# Side-chain requirements of a minibinder to dihydrofolate reductase

A protein surface that mixes exposed hydrocarbon with charged and polar groups poses a chemical problem: a binder must cover the nonpolar patches without stranding the polar groups that it takes away from water. The site examined here, on dihydrofolate reductase from Actinomycetes, was of this kind, with prolines and aromatic rings lying among lysines, serines and loop backbone. The binder was a helical miniprotein of 66 residues.

Target sequence: MSNTTSSAGRRAASTSPERLGMIWAEAADRIIGKNGAMPWSLPEDLAHFKRTTLGHPVIMGRKTWESFPQKFRPLPERTNIVITRDVASHAELSAAGALPVVSPEEALKVARASSGAEEIWVIGGGEIYAAFAKQANLVVMTVINATPEGDTRSPELSPGWNKSMSEPDTGWLTSANGTKYRIEAWERTA

Starting binder sequence: SASFDAKDAEMLLDYAYRSRREEFVESIIAYLEREEREASPRERPIIRATIRILRDLLEELRRERR

Structure prediction before any mutation:
């Protein structure tokens, strides 16, 4: 399937509302990170992340951008939008293949103009998830059955959010490394 | 669609090398061994090559252990 160009230009002609999604992996107590890194190894989640975001614009903070190895920035086949108020850094970010913006509002404008904008994915970190929590209508989360130490948490989902999918329906998947995890999708009408 | 390619291999290798942790390298090898069983003929050589490199790294880390 190679019909991605029609998505970016379809905002005015679309019959479906855009999906503004947030994607993360969390352990107990909504821990999503420690010192800018994930405190678990779950290669299955990297594959899940790629499948979910490929072909769509992704919105992230500077720390999340820097958390990807330089060789793998920008994430391929995705418009990489980086929010930072440090305008002095924007030339460097642009040279590295990002689209730097100063605000969540600008990030959405750029994302809506990008290929694959029928789904727009906020990929972190914690401050960026918080900035989009009121506007997002989709959350896809990986839930890891572990209790690591951490310093960053996912947003709490308000009562208006409903779980629309769980894989598996009940219980846990088991990673090749023995880690128990599951994938959940949550939705709301925004 | 989202088949395993050389870019996926590079990302896993970089993650493993930066981690310097045997359990992370072991977890990636275990994952790739499962993927190899279901891999297409195009994917399989890339997966096998990646596993070989990771096994070398794992042996290096084991030699460095205190």
């Amino acid at each position: 399937m190679s019909n991605t160009t029609s998505s970016a230009g379809r905002r005015a002609a679309s019959t479906s509302p855009e999906r503004l999604g947030m994607i993360w992996a969390e352990a107990a107590d909504r821990i999503i990170g420690k010192n800018g890194a994930m405190p678990w190894s779950l290669p299955e989640d990297l594959a899940h992340f790629k499948r979910t975001t490929l072909g769509h614009p992704v919105i992230m903070g500077r720390k999340t951008w820097e958390s990807f190895p330089q060789k793998f920035r920008p994430l391929p086949e995705r418009t990489n939008i980086v929010i930072t108020r440090d305008v002095a850094s924007h030339a460097e970010l642009s040279a590295a293949g990002a689209l730097p913006v100063v605000s969540p509002e600008e990030a959405l404008k750029v994302a809506r103009a990008s290929s694959g904008a029928e789904e727009i994915w906020v990929i972190g970190g914690g401050e960026i998830y918080a900035a989009f929590a009121k506007q997002a209508n989709l959350v896809v989360m990986t839930v890891i059955n572990a209790t690591p130490e951490g310093d960053t948490r996912s947003p709490e989902l308000s009562p208006g959010w409903n779980k629309s999918m769980s894989e598996p329906d009940t219980g846990w998947l088991t990673s090749a490394n023995g880690t128990k995890y599951r994938i959940e999708a949550w939705e709301r009408t925004a | 669609s989202a088949s395993f390619d050389a870019k996926d291999a590079e990302m896993l290798l970089d993650y493993a090398y930066r981690s310097r942790r045997e359990e992370f390298v072991e977890s990636i090898i275990a994952y790739l061994e499962r993927e190899e069983r279901e891999a297409s003929p195009r994917e399989r050589p890339i997966i096998r090559a990646t596993i070989r490199i990771l096994r070398d790294l794992l042996e290096e880390l084991r030699r460095e252990r205190r």

Nothing was measured: all structures were computed, and every effect on binding was inferred from the score that a structure prediction model gave the interface. Each mutant was made from, and compared with, the best design up to that point, termed the parent sequence. All mutations were in the binder.

## The first helix and the target's Ser67–Phe72 loop

The first mutant combined M11F and R18Q. Binder Met11 had rested on target Phe72, and binder Arg18 on target Pro69. The pair was superior by the score and became the parent sequence. Phe11 covered both Pro69 and Phe72, while Gln18 formed a hydrogen bond to the backbone of target Ser67. An aromatic ring is well suited to lying against other rings, and an amide to pairing with exposed backbone, so either mutation could have contributed.

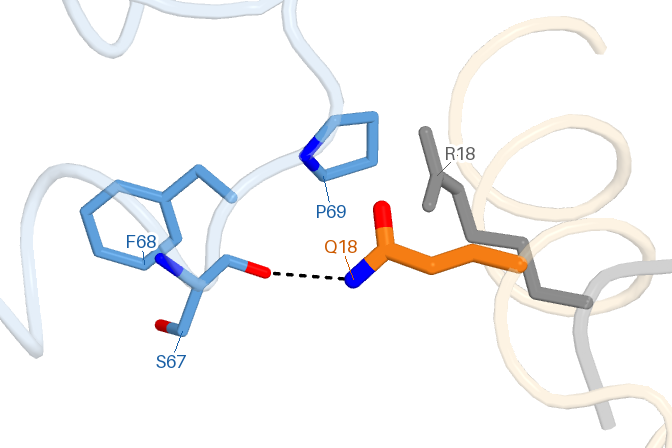
R18Q beside target Ser67, Phe68 and Pro69, with the old side chain in gray, the new one in orange and the target's residues in blue. Each close-up shows one of several predicted models, with close polar atoms joined by dashes; the description keeps to bonds found in a majority of the models.

K7E, E10Y and Y15I followed. Binder Lys7 had only grazed target Phe72, Glu10 had lain against that ring, and Tyr15 had contacted target Leu46. By the score this mutant was far inferior, and the parent sequence stood. The model could not place it reliably, leaving no contacts to interpret. Isoleucine branches close to the backbone and may have fitted poorly at position 15, but the other two mutations were also suspects.

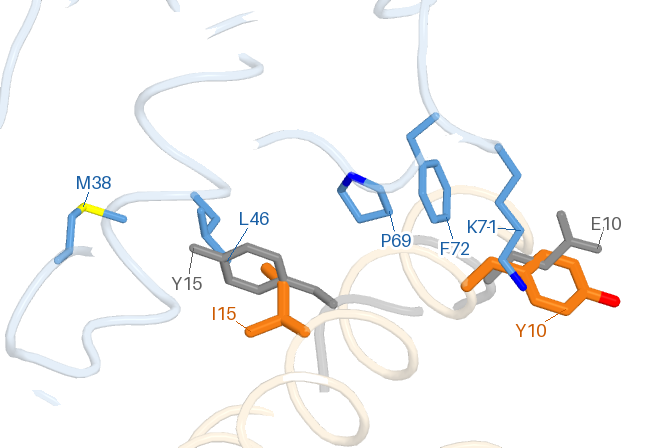
Y15I and E10Y with target Met38, Leu46, Pro69, Lys71 and Phe72.

Y15I was next combined with D14R and R34Q. Besides the contact of Tyr15 with Leu46, these affected binder Asp14, on target Pro69, and binder Arg34, which lay on target Ala176 and hydrogen-bonded to the backbone of Thr174. The result was again far inferior and was discarded. No dependable binding mode emerged. The shared isoleucine remained a possible cause, as did a positive charge near target Lys71 or the shortened reach at position 34.

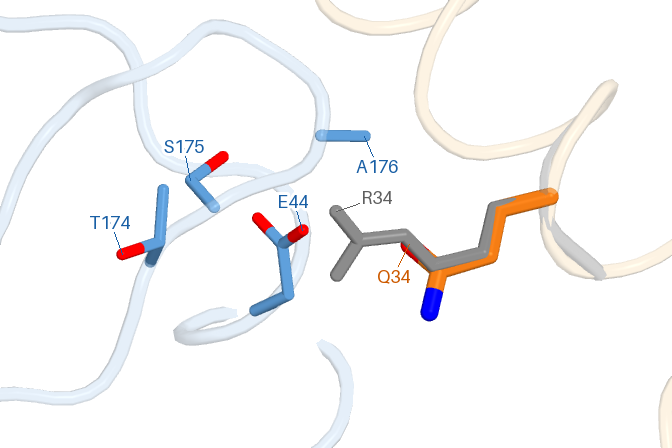
R34Q, laid onto the earlier design's pose, with target Glu44, Thr174, Ser175 and Ala176.

## The second helix and the target's Thr174–Asn177 segment

A30L enlarged a binder alanine that had touched target Ala176. The score rated the mutant superior, and it was carried forward. Leu30 reached Asn177 as well as Ala176, although binder Ser27 lost its hydrogen bond to target Ser41. As the only mutation, the leucine accounted for the gain, probably by covering surface that a methyl group had left open.

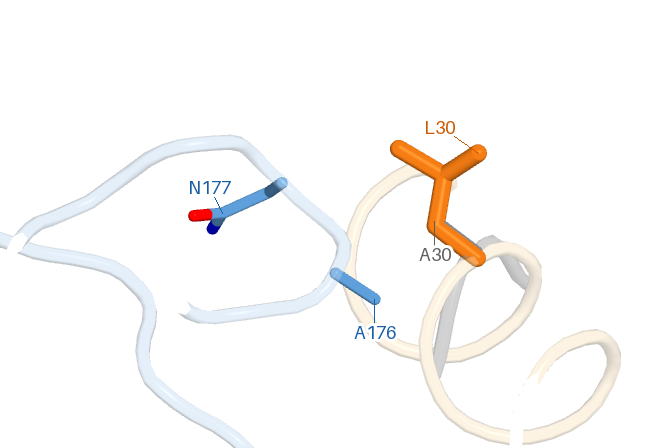
A30L with target Ala176 and Asn177.

R34T replaced the binder arginine that now hydrogen-bonded to the backbone of both target Thr174 and Ser175 while lying across Ala176. This mutant was inferior by the score and was not kept. Thr34 scarcely reached Ala176 and made neither hydrogen bond, which suggested that a short polar side chain could not span the gap.

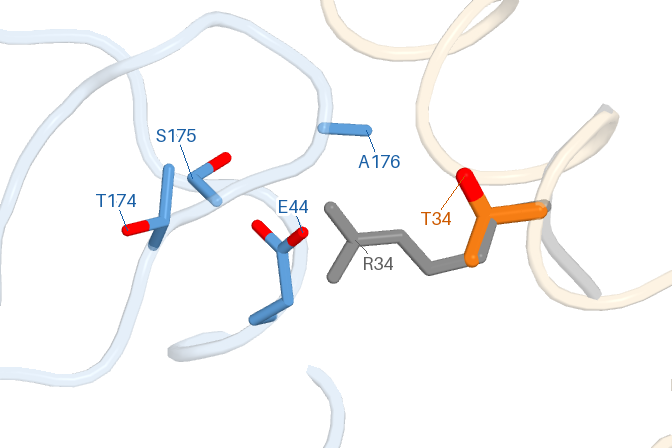
R34T with target Glu44, Thr174, Ser175 and Ala176.

R34M put a long nonpolar chain in place of the same arginine, with its backbone bonds and Ala176 contact. It too scored as inferior, so Arg34 remained. Met34 preserved the Ala176 contact but not the hydrogen bonds, and a new bond from binder Arg21 to target Ser41 did not compensate. Together, the two single mutants implied that this position needed both length and a hydrogen-bond donor at the tip.

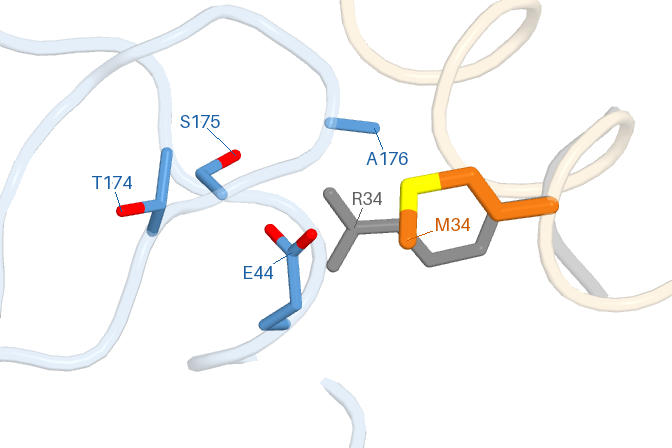
R34M with target Glu44, Thr174, Ser175 and Ala176.

R21D and S27D introduced two carboxylates. Binder Arg21, in the loop between the helices, had brushed target Met38, while Ser27 had contacted target Pro43 and Asn177 and hydrogen-bonded to the latter. The score placed the mutant far below the parent sequence, which was retained. Asp21 made no lasting contact, and binder Phe24 lost touch with target Ser41, yet Asp27 kept the serine's contacts and added a hydrogen bond to Ser41. These contacts hardly explained so large a decline; the cost of partly burying a charge was one possibility.

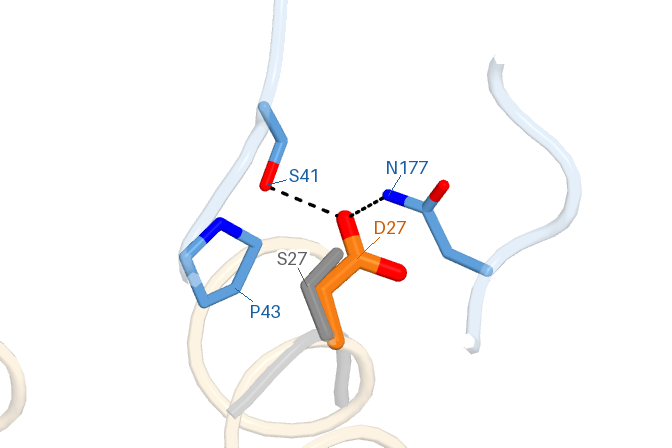
S27D with target Ser41, Pro43 and Asn177.

## The amino terminus and the face of the first helix

L12M was paired with the reversion Q18R. Binder Leu12 had been at the margin of target Leu46, and Gln18 had bonded to the Ser67 backbone. The mutant proved inferior by the score and was set aside. Met12 found no consistent partner, and Arg18 returned to Pro69 without the backbone bond, although binder Ser27 regained its bond to Ser41. This was consistent with a preference for glutamine at position 18, but did not isolate it.

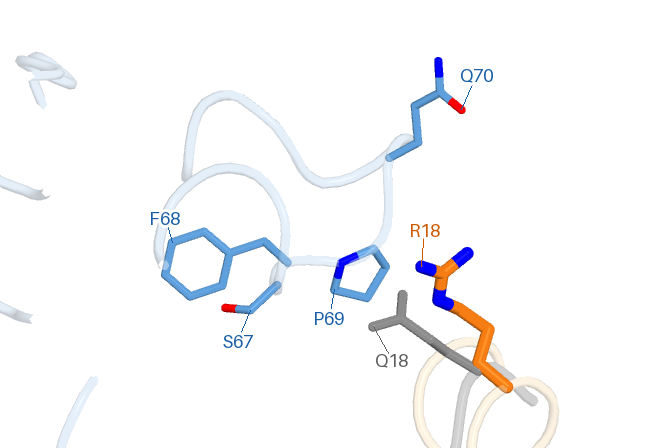
Q18R with target Ser67, Phe68, Pro69 and Gln70.

D14Y, Y15L and Q18F altered three neighbors on the binder helix. Asp14 had contacted target Pro69 and formed a salt bridge with Lys71, Tyr15 had lain on Leu46, and Gln18 had bonded to Ser67. Far inferior by the score, the combination was dropped. Its position on the target was uncertain. Exchanging two polar groups for bulky rings may have crowded the target loop while removing the polar links to it.

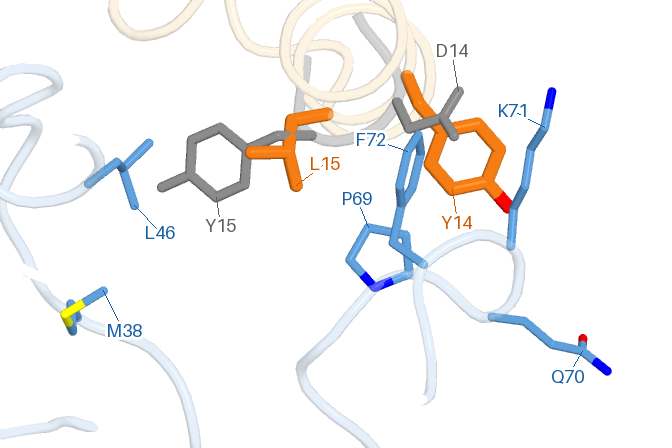
D14Y and Y15L with target Met38, Leu46, Pro69, Gln70, Lys71 and Phe72.

Y15L was then combined with A2M. Binder Ala2 had made no persistent contact, whereas Tyr15 still rested on Leu46. This mutant was superior and became the parent sequence. Met2 lay across target Lys50, Arg51 and Leu54, Leu15 touched both Leu46 and Pro69, and binder Arg21 bonded to Ser41. Either mutation might have helped by burying hydrocarbon, including that in the stems of the target's basic side chains. Leucine was evidently acceptable at position 15, which pointed to D14Y or Q18F as the trouble in the preceding mutant.

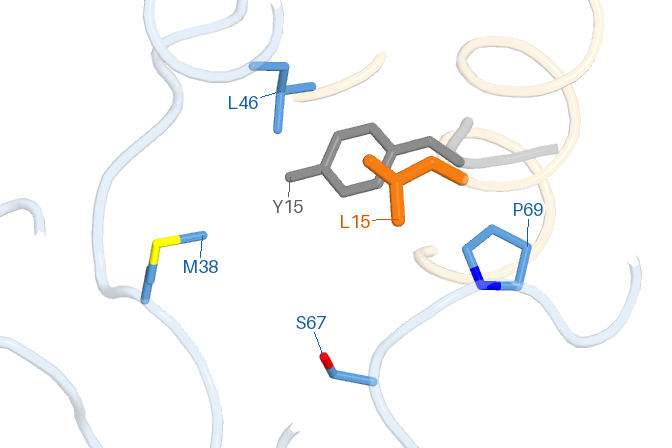
Y15L with target Met38, Leu46, Ser67 and Pro69.

D8P replaced the binder aspartate that formed a salt bridge with target Lys50. The score judged it far inferior, and Asp8 was kept. No credible complex was predicted. Proline removes the charge and also lacks the backbone NH used within a helix, so the loss of the salt bridge could not be separated from possible distortion of the fold.

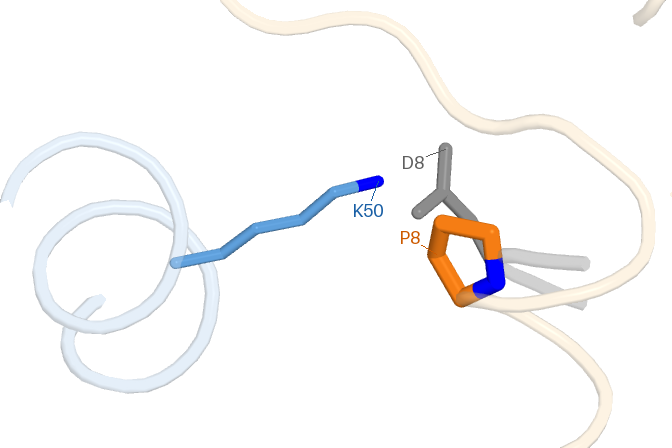
D8P with target Lys50.

E10M and F11I changed two binder residues that lay on target Phe72; Glu10 had also paired with Lys71, and Phe11 had covered Pro69. This mutant was likewise far inferior and went no further. The model did not settle on a binding mode. Giving up an ion pair and exchanging a flat ring for a shorter, branched side chain were both plausible causes.

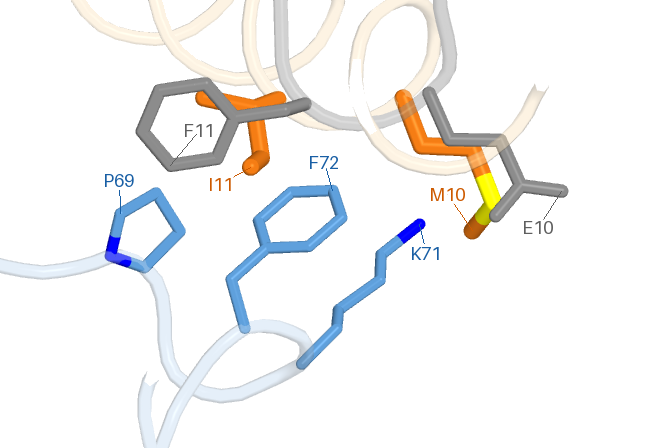
E10M and F11I with target Pro69, Lys71 and Phe72.

M2A, K7S and D14A each shortened a binder side chain. Met2 had covered target Lys50, Arg51 and Leu54, Lys7 had grazed Phe72, and Asp14 had contacted Pro69. The triple mutant was superior by the score and replaced the parent sequence. Ala2 lost the methionine's contacts and Ser7 remained peripheral, but Ala14 touched both Pro69 and Phe72. Binder Gln18 also gained Pro69 and Arg34 a bond to the Ser175 backbone, while Phe11 lost Pro69. Alanine favors helices more than aspartate does and may have seated better against the rings, although its contribution was not isolated. Met2 was evidently dispensable in this background.

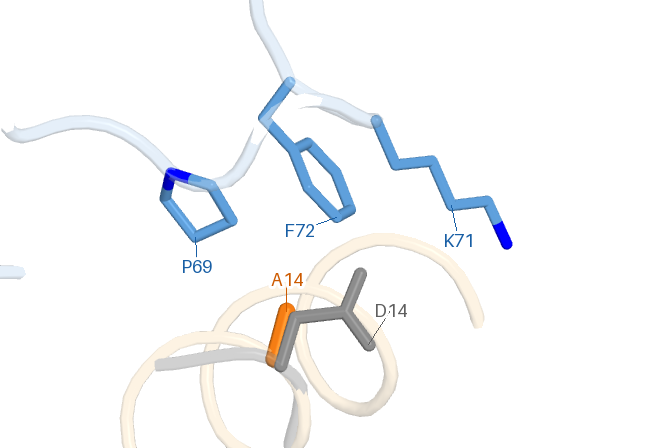
D14A with target Pro69, Lys71 and Phe72.

## Helix contacts around the target's Pro43 and Pro69

S27Q, L30H and Y31I reworked the middle of the binder's second helix. Ser27 had lain between target Pro43 and Asn177, bonding to the latter, Leu30 had covered Ala176 and Asn177, and Tyr31 had rested on Pro43 and Glu44. By the score the mutant was far inferior, and it was rejected. It could not be positioned with confidence. A longer residue at 27, a polar ring at 30 or the loss of the aromatic face at 31 might each have spoiled the fit.

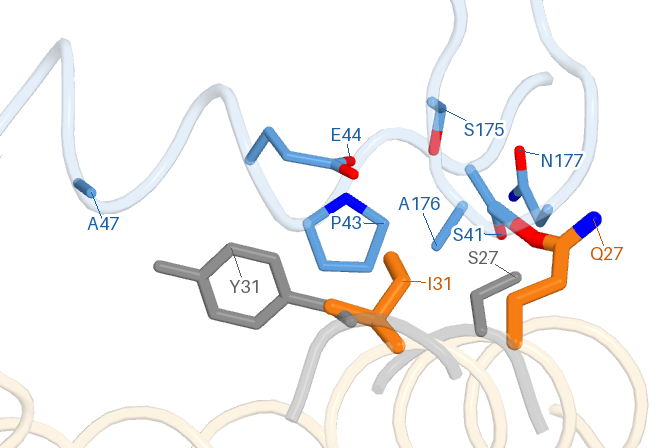
Y31I and S27Q with target Ser41, Pro43, Glu44, Ala47, Ser175, Ala176 and Asn177.

F24T and L30W removed one ring and introduced another. Binder Phe24 had contacted target Ser41, and Leu30 had covered Ala176 and Asn177. The outcome was far inferior, leaving the parent sequence unchanged. Again the predicted arrangement was unreliable. Tryptophan may have exceeded the space that leucine filled, or threonine may have supplied too little surface at position 24.

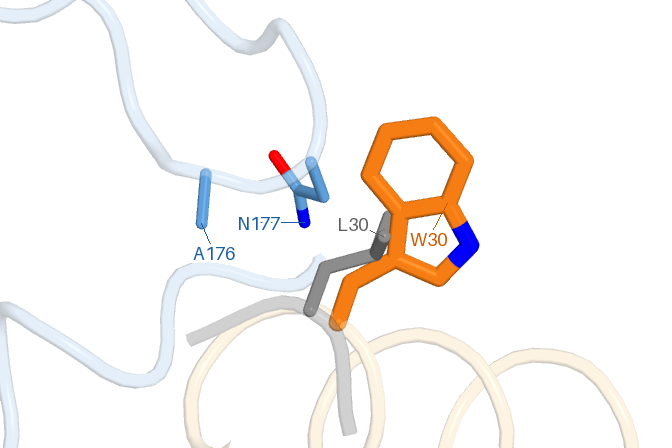
L30W with target Ala176 and Asn177.

S27A and R34L replaced two binder residues that hydrogen-bonded to the target, Ser27 to Asn177 and Arg34 to the backbone of Thr174 and Ser175. The score ranked this mutant far inferior, and neither mutation was retained. Ala27 still touched Pro43 and Asn177, and Leu34 still touched Ala176, but those hydrogen bonds were gone, as were the salt bridge from binder Glu10 to Lys71 and the contact of Gln18 with Pro69. Added contacts from binder Phe11 to Pro69 and Ile28 to Pro43 did not make up the difference. As with R34M, nonpolar contact appeared to be a poor substitute for polar pairing with this segment.

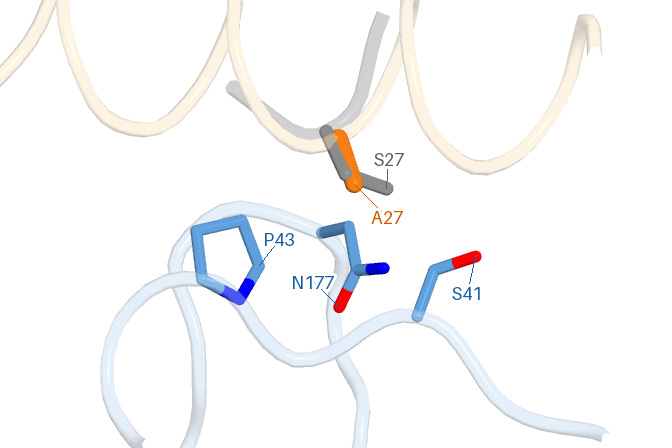
S27A with target Ser41, Pro43 and Asn177.

A2M, A14E and I28L were made together. Binder Ala2 had lacked a stable partner, Ala14 had touched target Pro69 and Phe72, and Ile28 had only skimmed Pro43. The mutant was superior by the score and was adopted. Met2 again covered Lys50, Arg51 and Leu54, Leu28 settled on Pro43, and Glu14 lay against Pro69 and Lys71, forming a salt bridge with the lysine. Binder Phe11 regained Pro69 as Gln18 lost it. Glutamate may have combined the charge of the original aspartate with a better fit to the helix, but the gain could have come from any of the three.

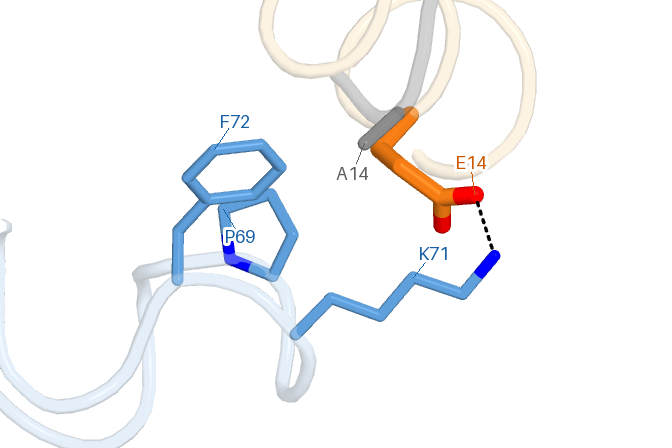
A14E with target Pro69, Lys71 and Phe72.

## The interface as a whole

This last mutant was the best design overall. It was far superior to the starting sequence by the score, and its interface was predicted with confidence. Relative to the start, it carried A2M, K7S, M11F, D14E, Y15L, R18Q, I28L and A30L.

Final binder sequence: SMSFDASDAEFLLELAYQSRREEFVESLILYLEREEREASPRERPIIRATIRILRDLLEELRRERR

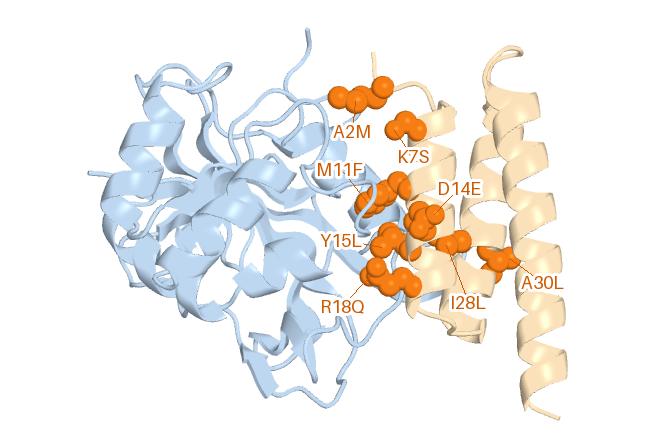
The whole final complex, with the target in pale blue, the binder in pale orange and the side chains that differ from the start as orange spheres.

On the binder's first helix, the predictions favored nonpolar side chains bordered by polar ones. Phe11 and Leu15 covered target Pro69, Phe72 and Leu46, while acids at positions 8, 10 and 14 met Lys50 and Lys71, and Gln18 paired with the Ser67 backbone. Position 14 also accepted alanine, and methionine at position 2 offered an optional extension toward Leu54.

The best-isolated preferences lay on the second helix: leucine over alanine at position 30, against target Ala176 and Asn177, and arginine at 34 for the backbone of Thr174 and Ser175. The favored designs also kept a small hydrogen-bonding serine at 27 and Tyr31 over Pro43 and Glu44, with Phe24 on Ser41; the best added Leu28 on Pro43.

The predictions argued directly against proline at position 8 and against short or nonpolar replacements for Arg34. More tentatively, because these mutations were only made in combination, they disfavored isoleucine at 11, 15 or 31, arginine or tyrosine at 14, phenylalanine at 18, histidine or tryptophan at 30, and any of the tested replacements for Glu10 or Ser27.